The target is a PilZ domain protein from Planctomycetota, though the sequence here may be just one domain of it. The site is a patch of strands and neighboring loops, with nonpolar side chains set among charged and polar ones.

The target sequence: MPLTLGPQAQHEGREHPRIPLPAMYTLLRLRKLDAPHFDRTGHIYDISMSGIRFELDFPLEPGEQVEVKIMLPGSSQLTFSASGTIIRMHTDDECGPVRMGLAFNEFGSINERIKLQQYINYRGFLPEDAPSRAA

The starting design, an 87-residue minibinder: MTNREVREAVHAAFYRLEALEKAGKLTPEGTIDVLRDLYRELRANGVSAELAVYEASEIADLIMDTEEEAARIRRLVKEMAEEVENQ

Computed backbone of the complex, before any changes:
């Protein structure tokens, strides 16, 4: 029996849904694929199954191949790894410096990919003032 | 502790480790010293031992360069937690 989504959800779900994140409660560690160490640290503004929008101390060049380790907040908090390609975000007059995107190429494992999908489907965010629970 | 407070404590511990890393002083022993402080803080504020081990272990996954290094630290976190609980 096929699972039927509502018309509006199907229409809006043609692309990977992107959810906003409380950037100060995210962590991103990054290395260029050729580098031995994760020596860049940043924060994430939003995430989808196809990528993230994020910031670093200083930008990388578009096209750069990187690996990231990401920690997302929530009572079912999620740490995962992925490889990806740096995308230059467009610069608007109000945005100031170039913001960066990362398009995911591969996740560290199929299990992490599934967990990220579940995180996004669940909206990923629980009230930060709620009592913490066992992971 | 609330989810926000736990996240803040985890972030503080991560930044302590990052500072050691930038100073070239990140060692397994120093890593465990930081994670023990986090573990004790979480426990003192009512977080279960299981969740406190999980949070400390997630930091190992985030800070270490390889899975082998992360796995070693995760084992040391479990040993440290047992020591704290059996004092």
């Amino acid at each position: 029996m096929p699972l039927t989504l509502g018309p509006q959800a199907q229409h809006e779900g043609r692309e990977h849904p992107r959810i906003p994140l409380p950037a100060m409660y995210t962590l991103l560690r990054l290395r260029k694929l050729d580098a031995p160490h994760f020596d860049r640290t940043g924060h994430i503004y939003d995430i989808s199954m196809s990528g993230i929008r994020f910031e670093l101390d200083f930008p990388l060049e578009p096209g750069e191949q990187v690996e990231v380790k990401i920690m997302l907040p929530g009572s079912s908090q999620l740490t995962f790894s992925a490889s990806g390609t740096i995308i230059r975000m467009h610069t608007d007059d109000e945005c100031g410096p170039v913001r960066m995107g990362l398009a995911f190429n591969e996740f560290g494992s199929i299990n992490e990919r599934i967990k990220l999908q579940q995180y996004i489907n669940y909206r990923g965010f629980l009230p930060e003032d709620a009592p913490s629970r066992a992971a | 502790m609330t989810n926000r407070e736990v996240r803040e404590a985890v972030h503080a511990a991560f930044y302590r480790l990052e500072a050691l890393e930038k100073a070239g002083k990140l060692t397994p022993e120093g890593t465990i010293d930081v994670l023990r402080d986090l573990y004790r803080e979480l426990r003192a504020n009512g977080v279960s031992a299981e969740l406190a081990v999980y949070e400390a272990s997630e930091i190992a996954d985030l800070i270490m360069d390889t899975e082998e290094e992360a796995a070693r630290i995760r084992r040391l976190v479990k040993e440290m937690a047992e020591e704290v609980e059996n004092q």

The binder initially lays its first and third helices across target residues L27, R29 and M71, while its N-terminus meets the target's tail. Every structure and binding outcome here is predicted by computer, not measured. Each mutant is built on the baseline, the best design so far, and compared with it.

The short version for R4->Y with I63->E: likely much worse binding. No reliable bound structure emerges. Binder R4 had rested against target Y25 and formed a salt bridge with D129, which tyrosine cannot do. I63 had hydrogen-bonded to target R29 through its backbone. Either substitution could be responsible.

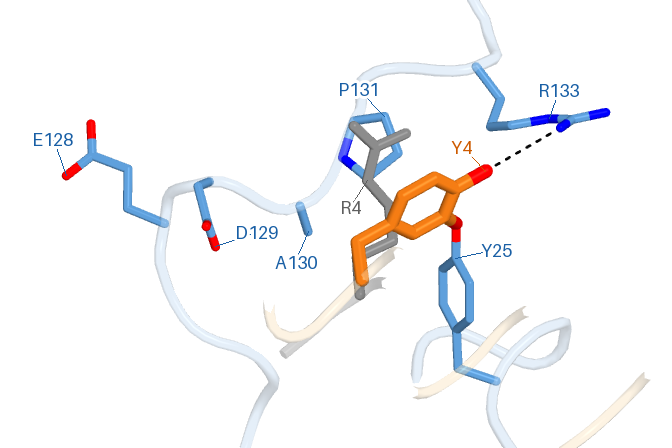
R4->Y near target Y25, E128 and D129, with the old side chain gray, the new one orange and target residues blue. The close-ups each come from a single predicted structure, whose polar contacts are dashed; the text follows the consensus of the predictions, so the two can differ.

If V47->R and D65->Y are applied, binding is predicted to fall sharply, and the complex becomes uncertain. Binder V47 only grazed the target, but D65 hydrogen-bonded to target H37 and the backbone of F38. A bulky ring may suit that loop poorly, though the new arginine could also contribute.

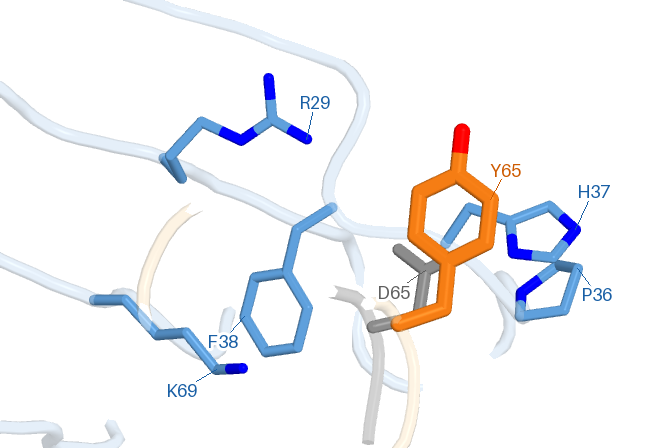
D65->Y beside target P36, H37 and F38.

Modeling suggests that with R4->N and L62->A, the binder loses much of its affinity. It has no dependable placement. Binder L62 had nestled among target L27, R29, K69 and M71, a space alanine would leave largely empty. Asparagine also gives up R4's salt bridge, so the causes are entangled.

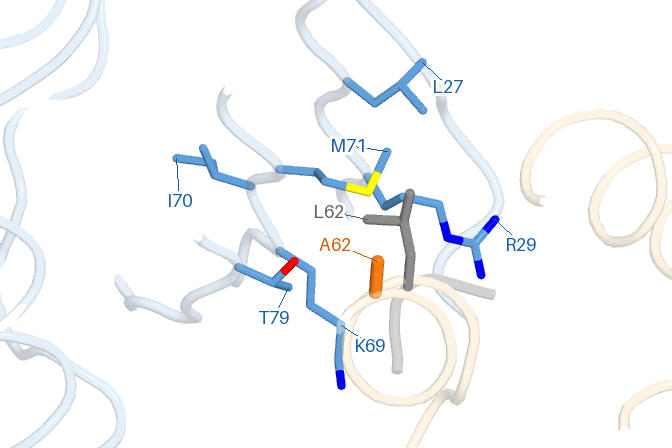
L62->A among target L27, R29, K69 and M71.

For N3->Q with H11->Y, the short version is likely worse binding. The tyrosine keeps histidine's hydrogen bond to the backbone of target Y25 but loses touch with T26. Binder position 3 lets go of target E128 and A130, and contacts with M71 and Q77 fade elsewhere. The larger ring may shift the first helix, but it is not tested alone.

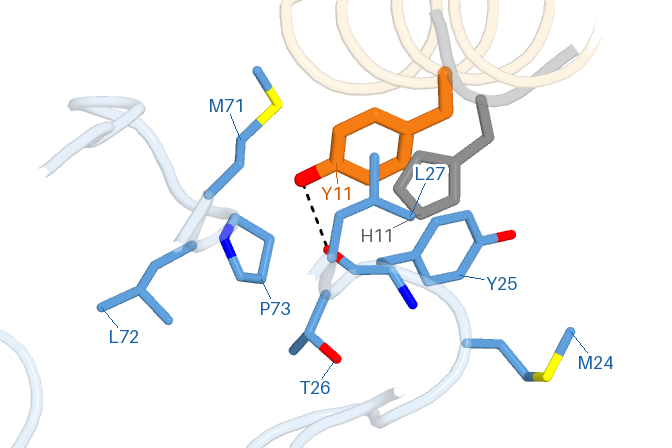
H11->Y alongside target Y25, T26 and L27.

Apply D61->E and I63->V, and predicted binding stays about flat. Binder position 61 still hydrogen-bonds to target K69 through its backbone, which plausibly explains its tolerance for a longer side chain. V63 only brushes target R29, while binder I59 picks up a contact with M71 and V10 loses its own. The baseline stays.

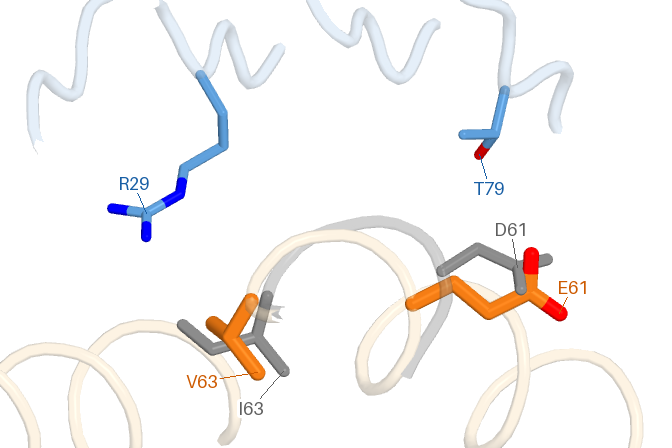
D61->E and I63->V, with target R29 and T79.

With E58->S and L62->W, modeling suggests a large loss of affinity and offers no convincing complex. Serine may be too short to reproduce binder E58's hydrogen bond to target T79 and its contact with Q77. Tryptophan, meanwhile, may overfill the space leucine occupied.

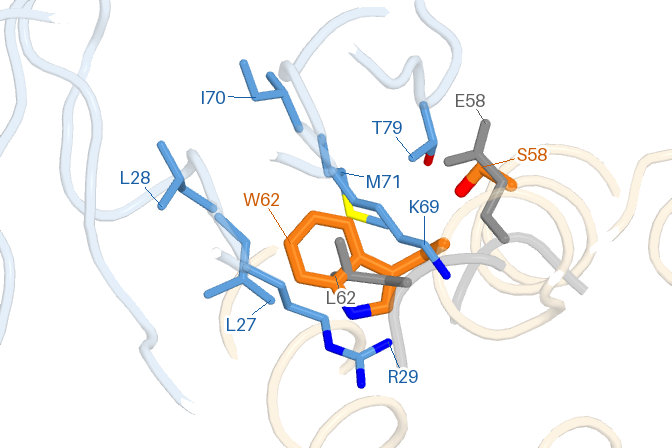
L62->W and E58->S facing target L27, R29, M71 and T79.

The short version for N3->D: likely no real change, so the baseline stands. Binder N3's backbone hydrogen bonds with target E128 and A130 give way to glancing contact with P131 through R133. Losing them at so little cost suggests that this attachment to the target's tail matters little.

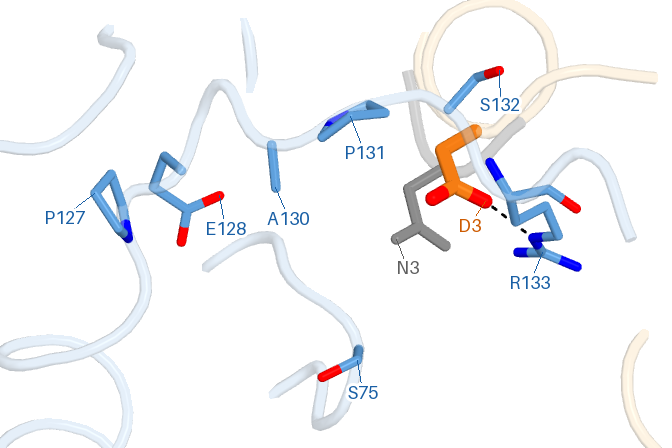
N3->D near target E128, A130 and S132.

If M1->T and I63->E go in, binding is expected to drop steeply, with no settled binding mode. Binder M1 and I63 had used their backbones to bond to target S132 and R29, respectively, so those contacts don't explain the loss. I63->E has now appeared in two such mutants, which makes it a suspect, though always with a partner.

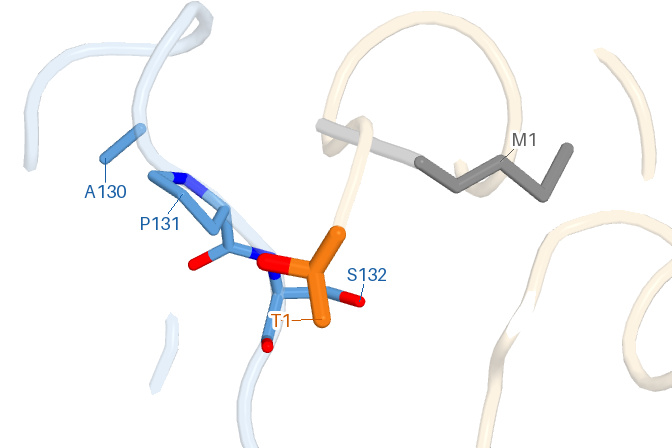
M1->T near target A130, P131 and S132, with the mutant laid onto the earlier design's pose.

Modeling suggests that upon E55->R and L62->V, the binder loses affinity. R55 still touches target Q77 but lacks the glutamate's hydrogen bond. V62 retains target R29 and M71 while falling away from L27 and K69. Both positions give something up, and leucine's extra reach looks useful.

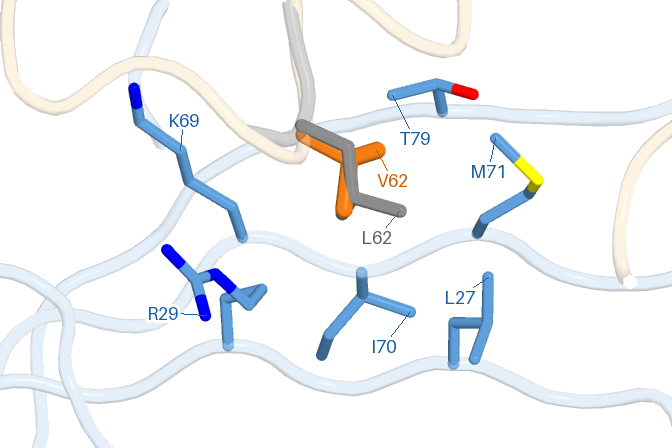
L62->V amid target L27, R29, K69 and M71.

In short, F14->R likely means much worse binding. The model can no longer place the binder with confidence. Binder F14 had covered target L27, R29 and T41. Arginine replaces that flat, nonpolar ring with a positive charge beside R29, so lost packing and repulsion are both plausible causes.

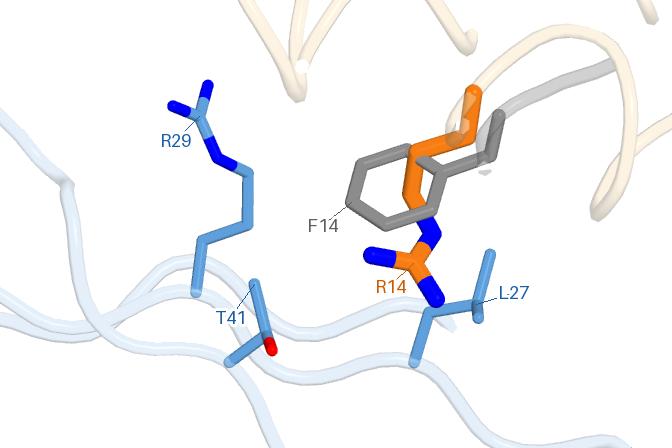
F14->R facing target L27, R29 and T41.

Make D65->I, and predicted binding goes down a long way, leaving no trustworthy complex. Isoleucine's side chain cannot hydrogen-bond to target H37 or the backbone of F38. With no other substitution involved, this suggests the loop wants a polar partner, which fits the earlier tyrosine mutant too.

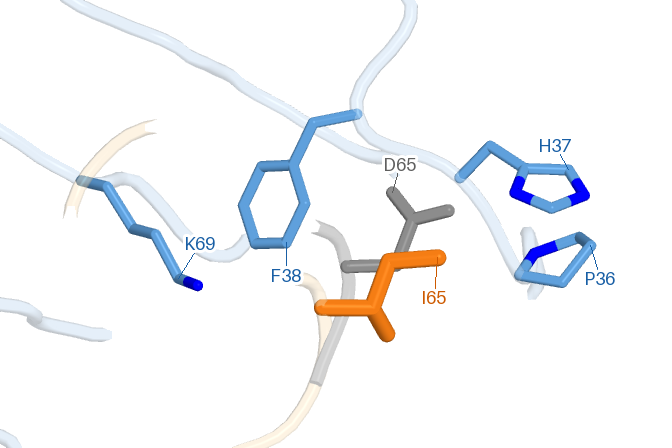
D65->I next to target H37 and F38.

With M1->D and F14->Y, the modeled binder loses affinity. Y14 keeps the ring's contacts with target L27, R29 and T41 and adds a hydrogen bond to T41. However, D1 releases target S132, and contacts with Y25 and Q77 slip elsewhere. An added hydrogen bond does not guarantee a better design, though neither substitution can be singled out.

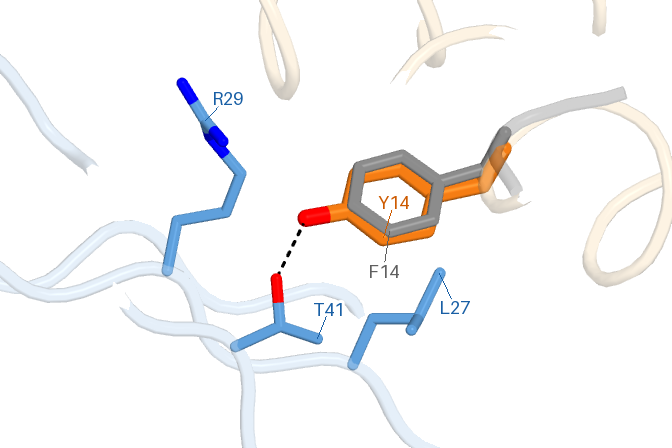
F14->Y against target L27, R29 and T41.

The short version for M64->R: likely worse binding. This binder loop residue keeps its backbone hydrogen bond to target K69, and binder E58 slips off Q77. The contacts offer little explanation, though methionine may help hold the binder's own loop in shape.

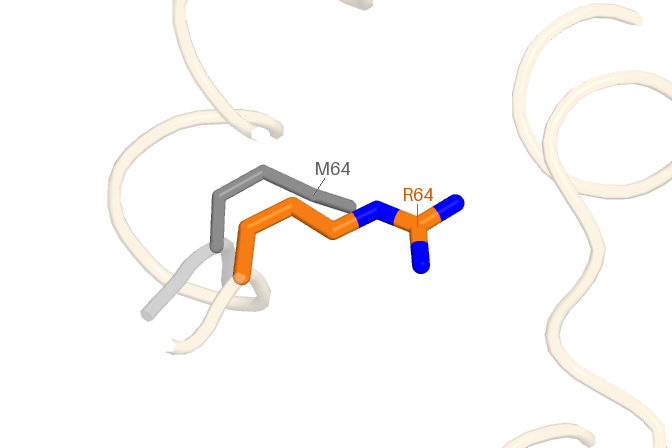
M64->R, with no target residue close enough to be drawn.

If F14->L and E58->I are applied, binding is predicted to go down sharply, and the binder's position becomes unclear. Leucine offers target L27 and R29 less surface than the ring did, while isoleucine's side chain cannot hydrogen-bond to T79. Both helices are altered, so either change might account for it.

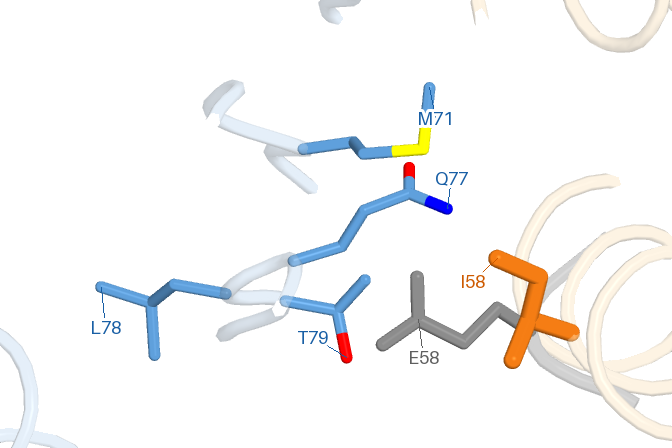
E58->I near target M71, Q77 and T79.

Modeling suggests that upon V6->I and E18->L, the binder gains affinity. Position 6 goes from skimming target S132 to no lasting contact. L18 trades a hydrogen bond to target T41 for nonpolar contact with it, and binder Y15 settles against L27, although L62 loses its backbone bond to R29. A more hydrophobic helix face may suit this patch, but the credit belongs to the pair. Both substitutions join the baseline.

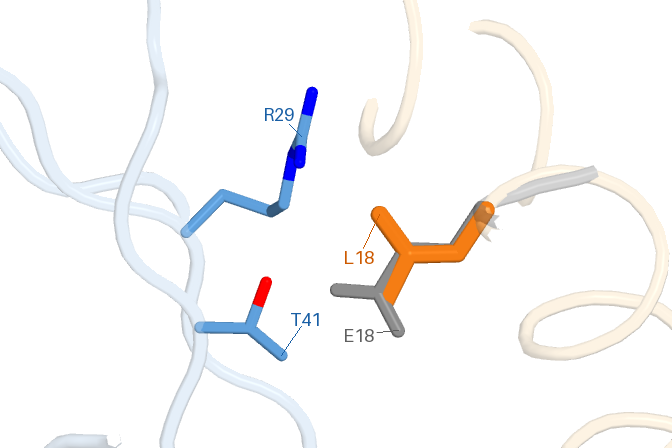
E18->L beside target R29 and T41.

For E21->H, the short version is likely far worse binding, with no credible bound arrangement. Binder E21 had formed a salt bridge with target R29. Histidine is shorter and mostly neutral, so this lone substitution suggests that the charge pair helps anchor the first helix.

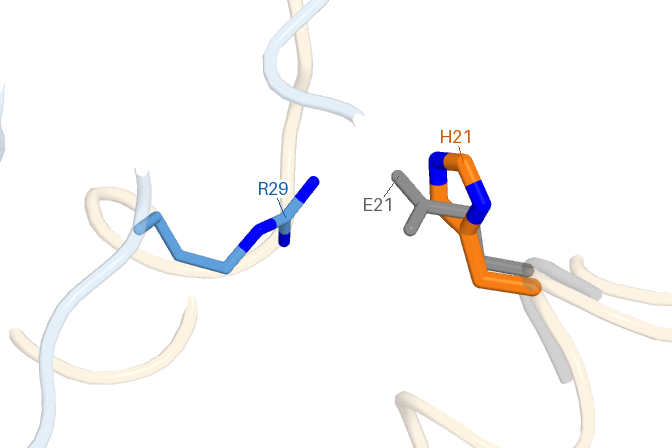
E21->H opposite target R29.

Apply D65->E and R72->E, and binding is expected to go down. E65 preserves the hydrogen bonds to target H37 and F38, while binder position 72, in the fourth helix, has no stable target contact before or after. The N-terminus regains bonds to the target's tail, but binder F14 and L18 leave T41, and Y15 loses a hydrogen bond to H43. The longer acid may nudge the binder over, or the charge reversal may act indirectly.

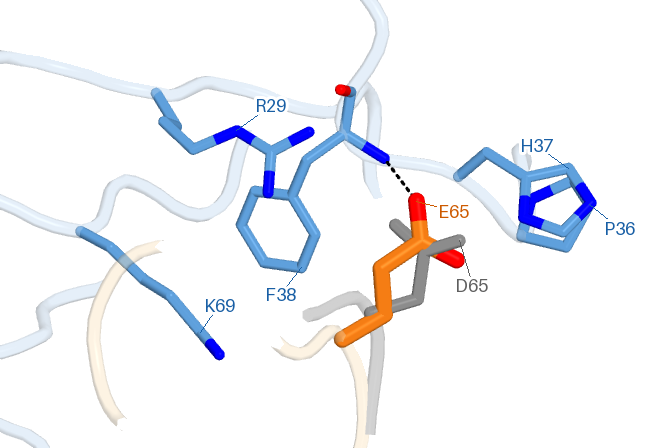
D65->E by target H37 and F38.

Upon Y54->H, modeling suggests a large gain in affinity. In the current baseline, binder Y54 only skims target Q77, whereas histidine hydrogen-bonds to its backbone. Binder E55 also gains a bond to that backbone and touches S76, and V10 reaches Q77, though some first-helix contacts with P73, T41 and H43 are lost. The smaller ring probably lets the third helix sit more snugly against this loop. H54 is carried into the baseline.

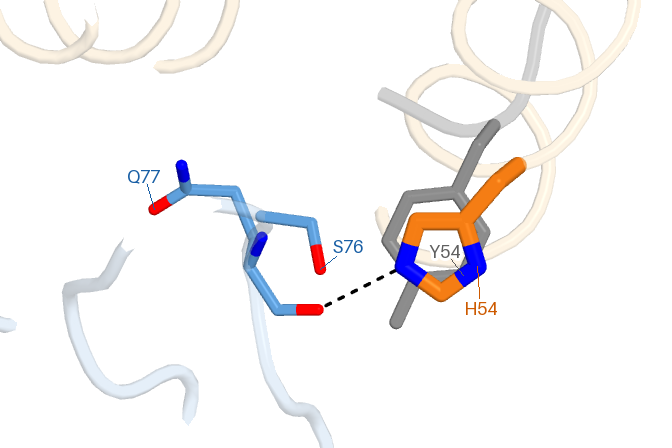
Y54->H next to target S76 and Q77.

The short version for E21->I with E58->M: likely much worse binding. I21 loses the salt bridge and hardly reaches target R29. M58 spreads over target M71, Q77, L78 and T79 but forfeits the hydrogen bonds to T79. Broader packing apparently cannot replace these polar links, and the histidine mutant already points to position 21 as a likely cause.

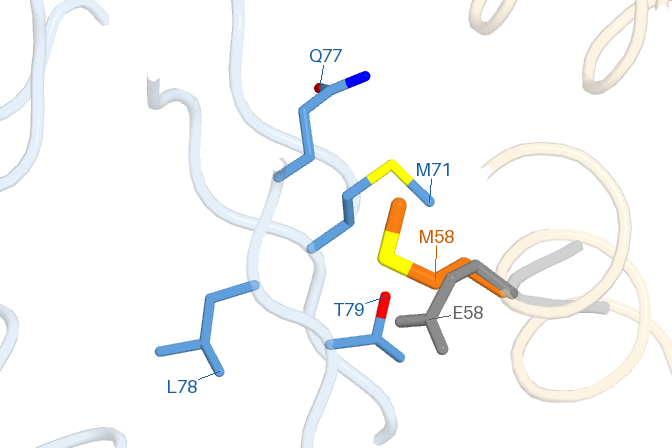
E58->M along target M71, Q77, L78 and T79.

The best design overall carries V6->I, E18->L and Y54->H. It is predicted to bind far better than the starting design, with a confidently modeled interface.

Its sequence: MTNREIREAVHAAFYRLLALEKAGKLTPEGTIDVLRDLYRELRANGVSAELAVHEASEIADLIMDTEEEAARIRRLVKEMAEEVENQ

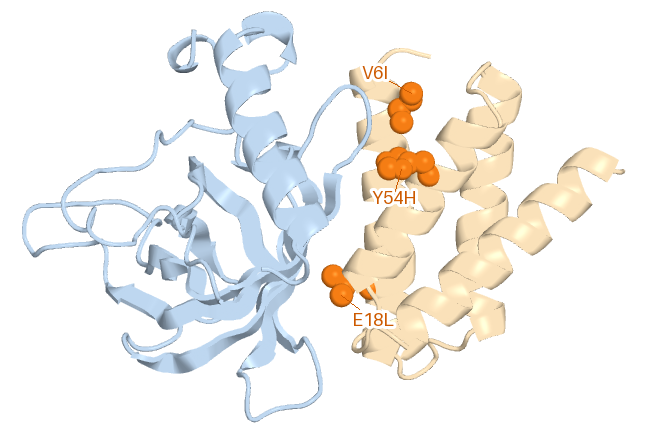
The final complex, with the target pale blue, the binder pale orange and the side chains that differ from the start as orange spheres.

For this target, the predictions favor a nonpolar center ringed by specific polar contacts. Binder V10, H11, F14, Y15 and L62 cover the surface formed by target Y25, L27, R29 and M71. Phenylalanine looks best at 14, and leucine at 62, although the smaller and larger alternatives there all came with other substitutions. Leucine at 18 is favored together with isoleucine at 6, though neither is a firm contact in the final complex.

Around that center, the predictions favor glutamate at binder position 21 to pair with target R29, and aspartate at 65 for the H37 and F38 loop. They favor histidine at 54 for the backbone of target Q77 and, less directly, glutamates at 55 and 58 for Q77 and T79. Binder positions 61, 63 and 64 bond through their backbones, while the target's tail appears dispensable.

The changes to avoid, on these predictions, are arginine at binder position 14 or 64, removing the acid at 21, and a hydrophobic side chain at 65. Glutamate at 63 and tyrosine at 11 also deserve caution, though neither was tested alone.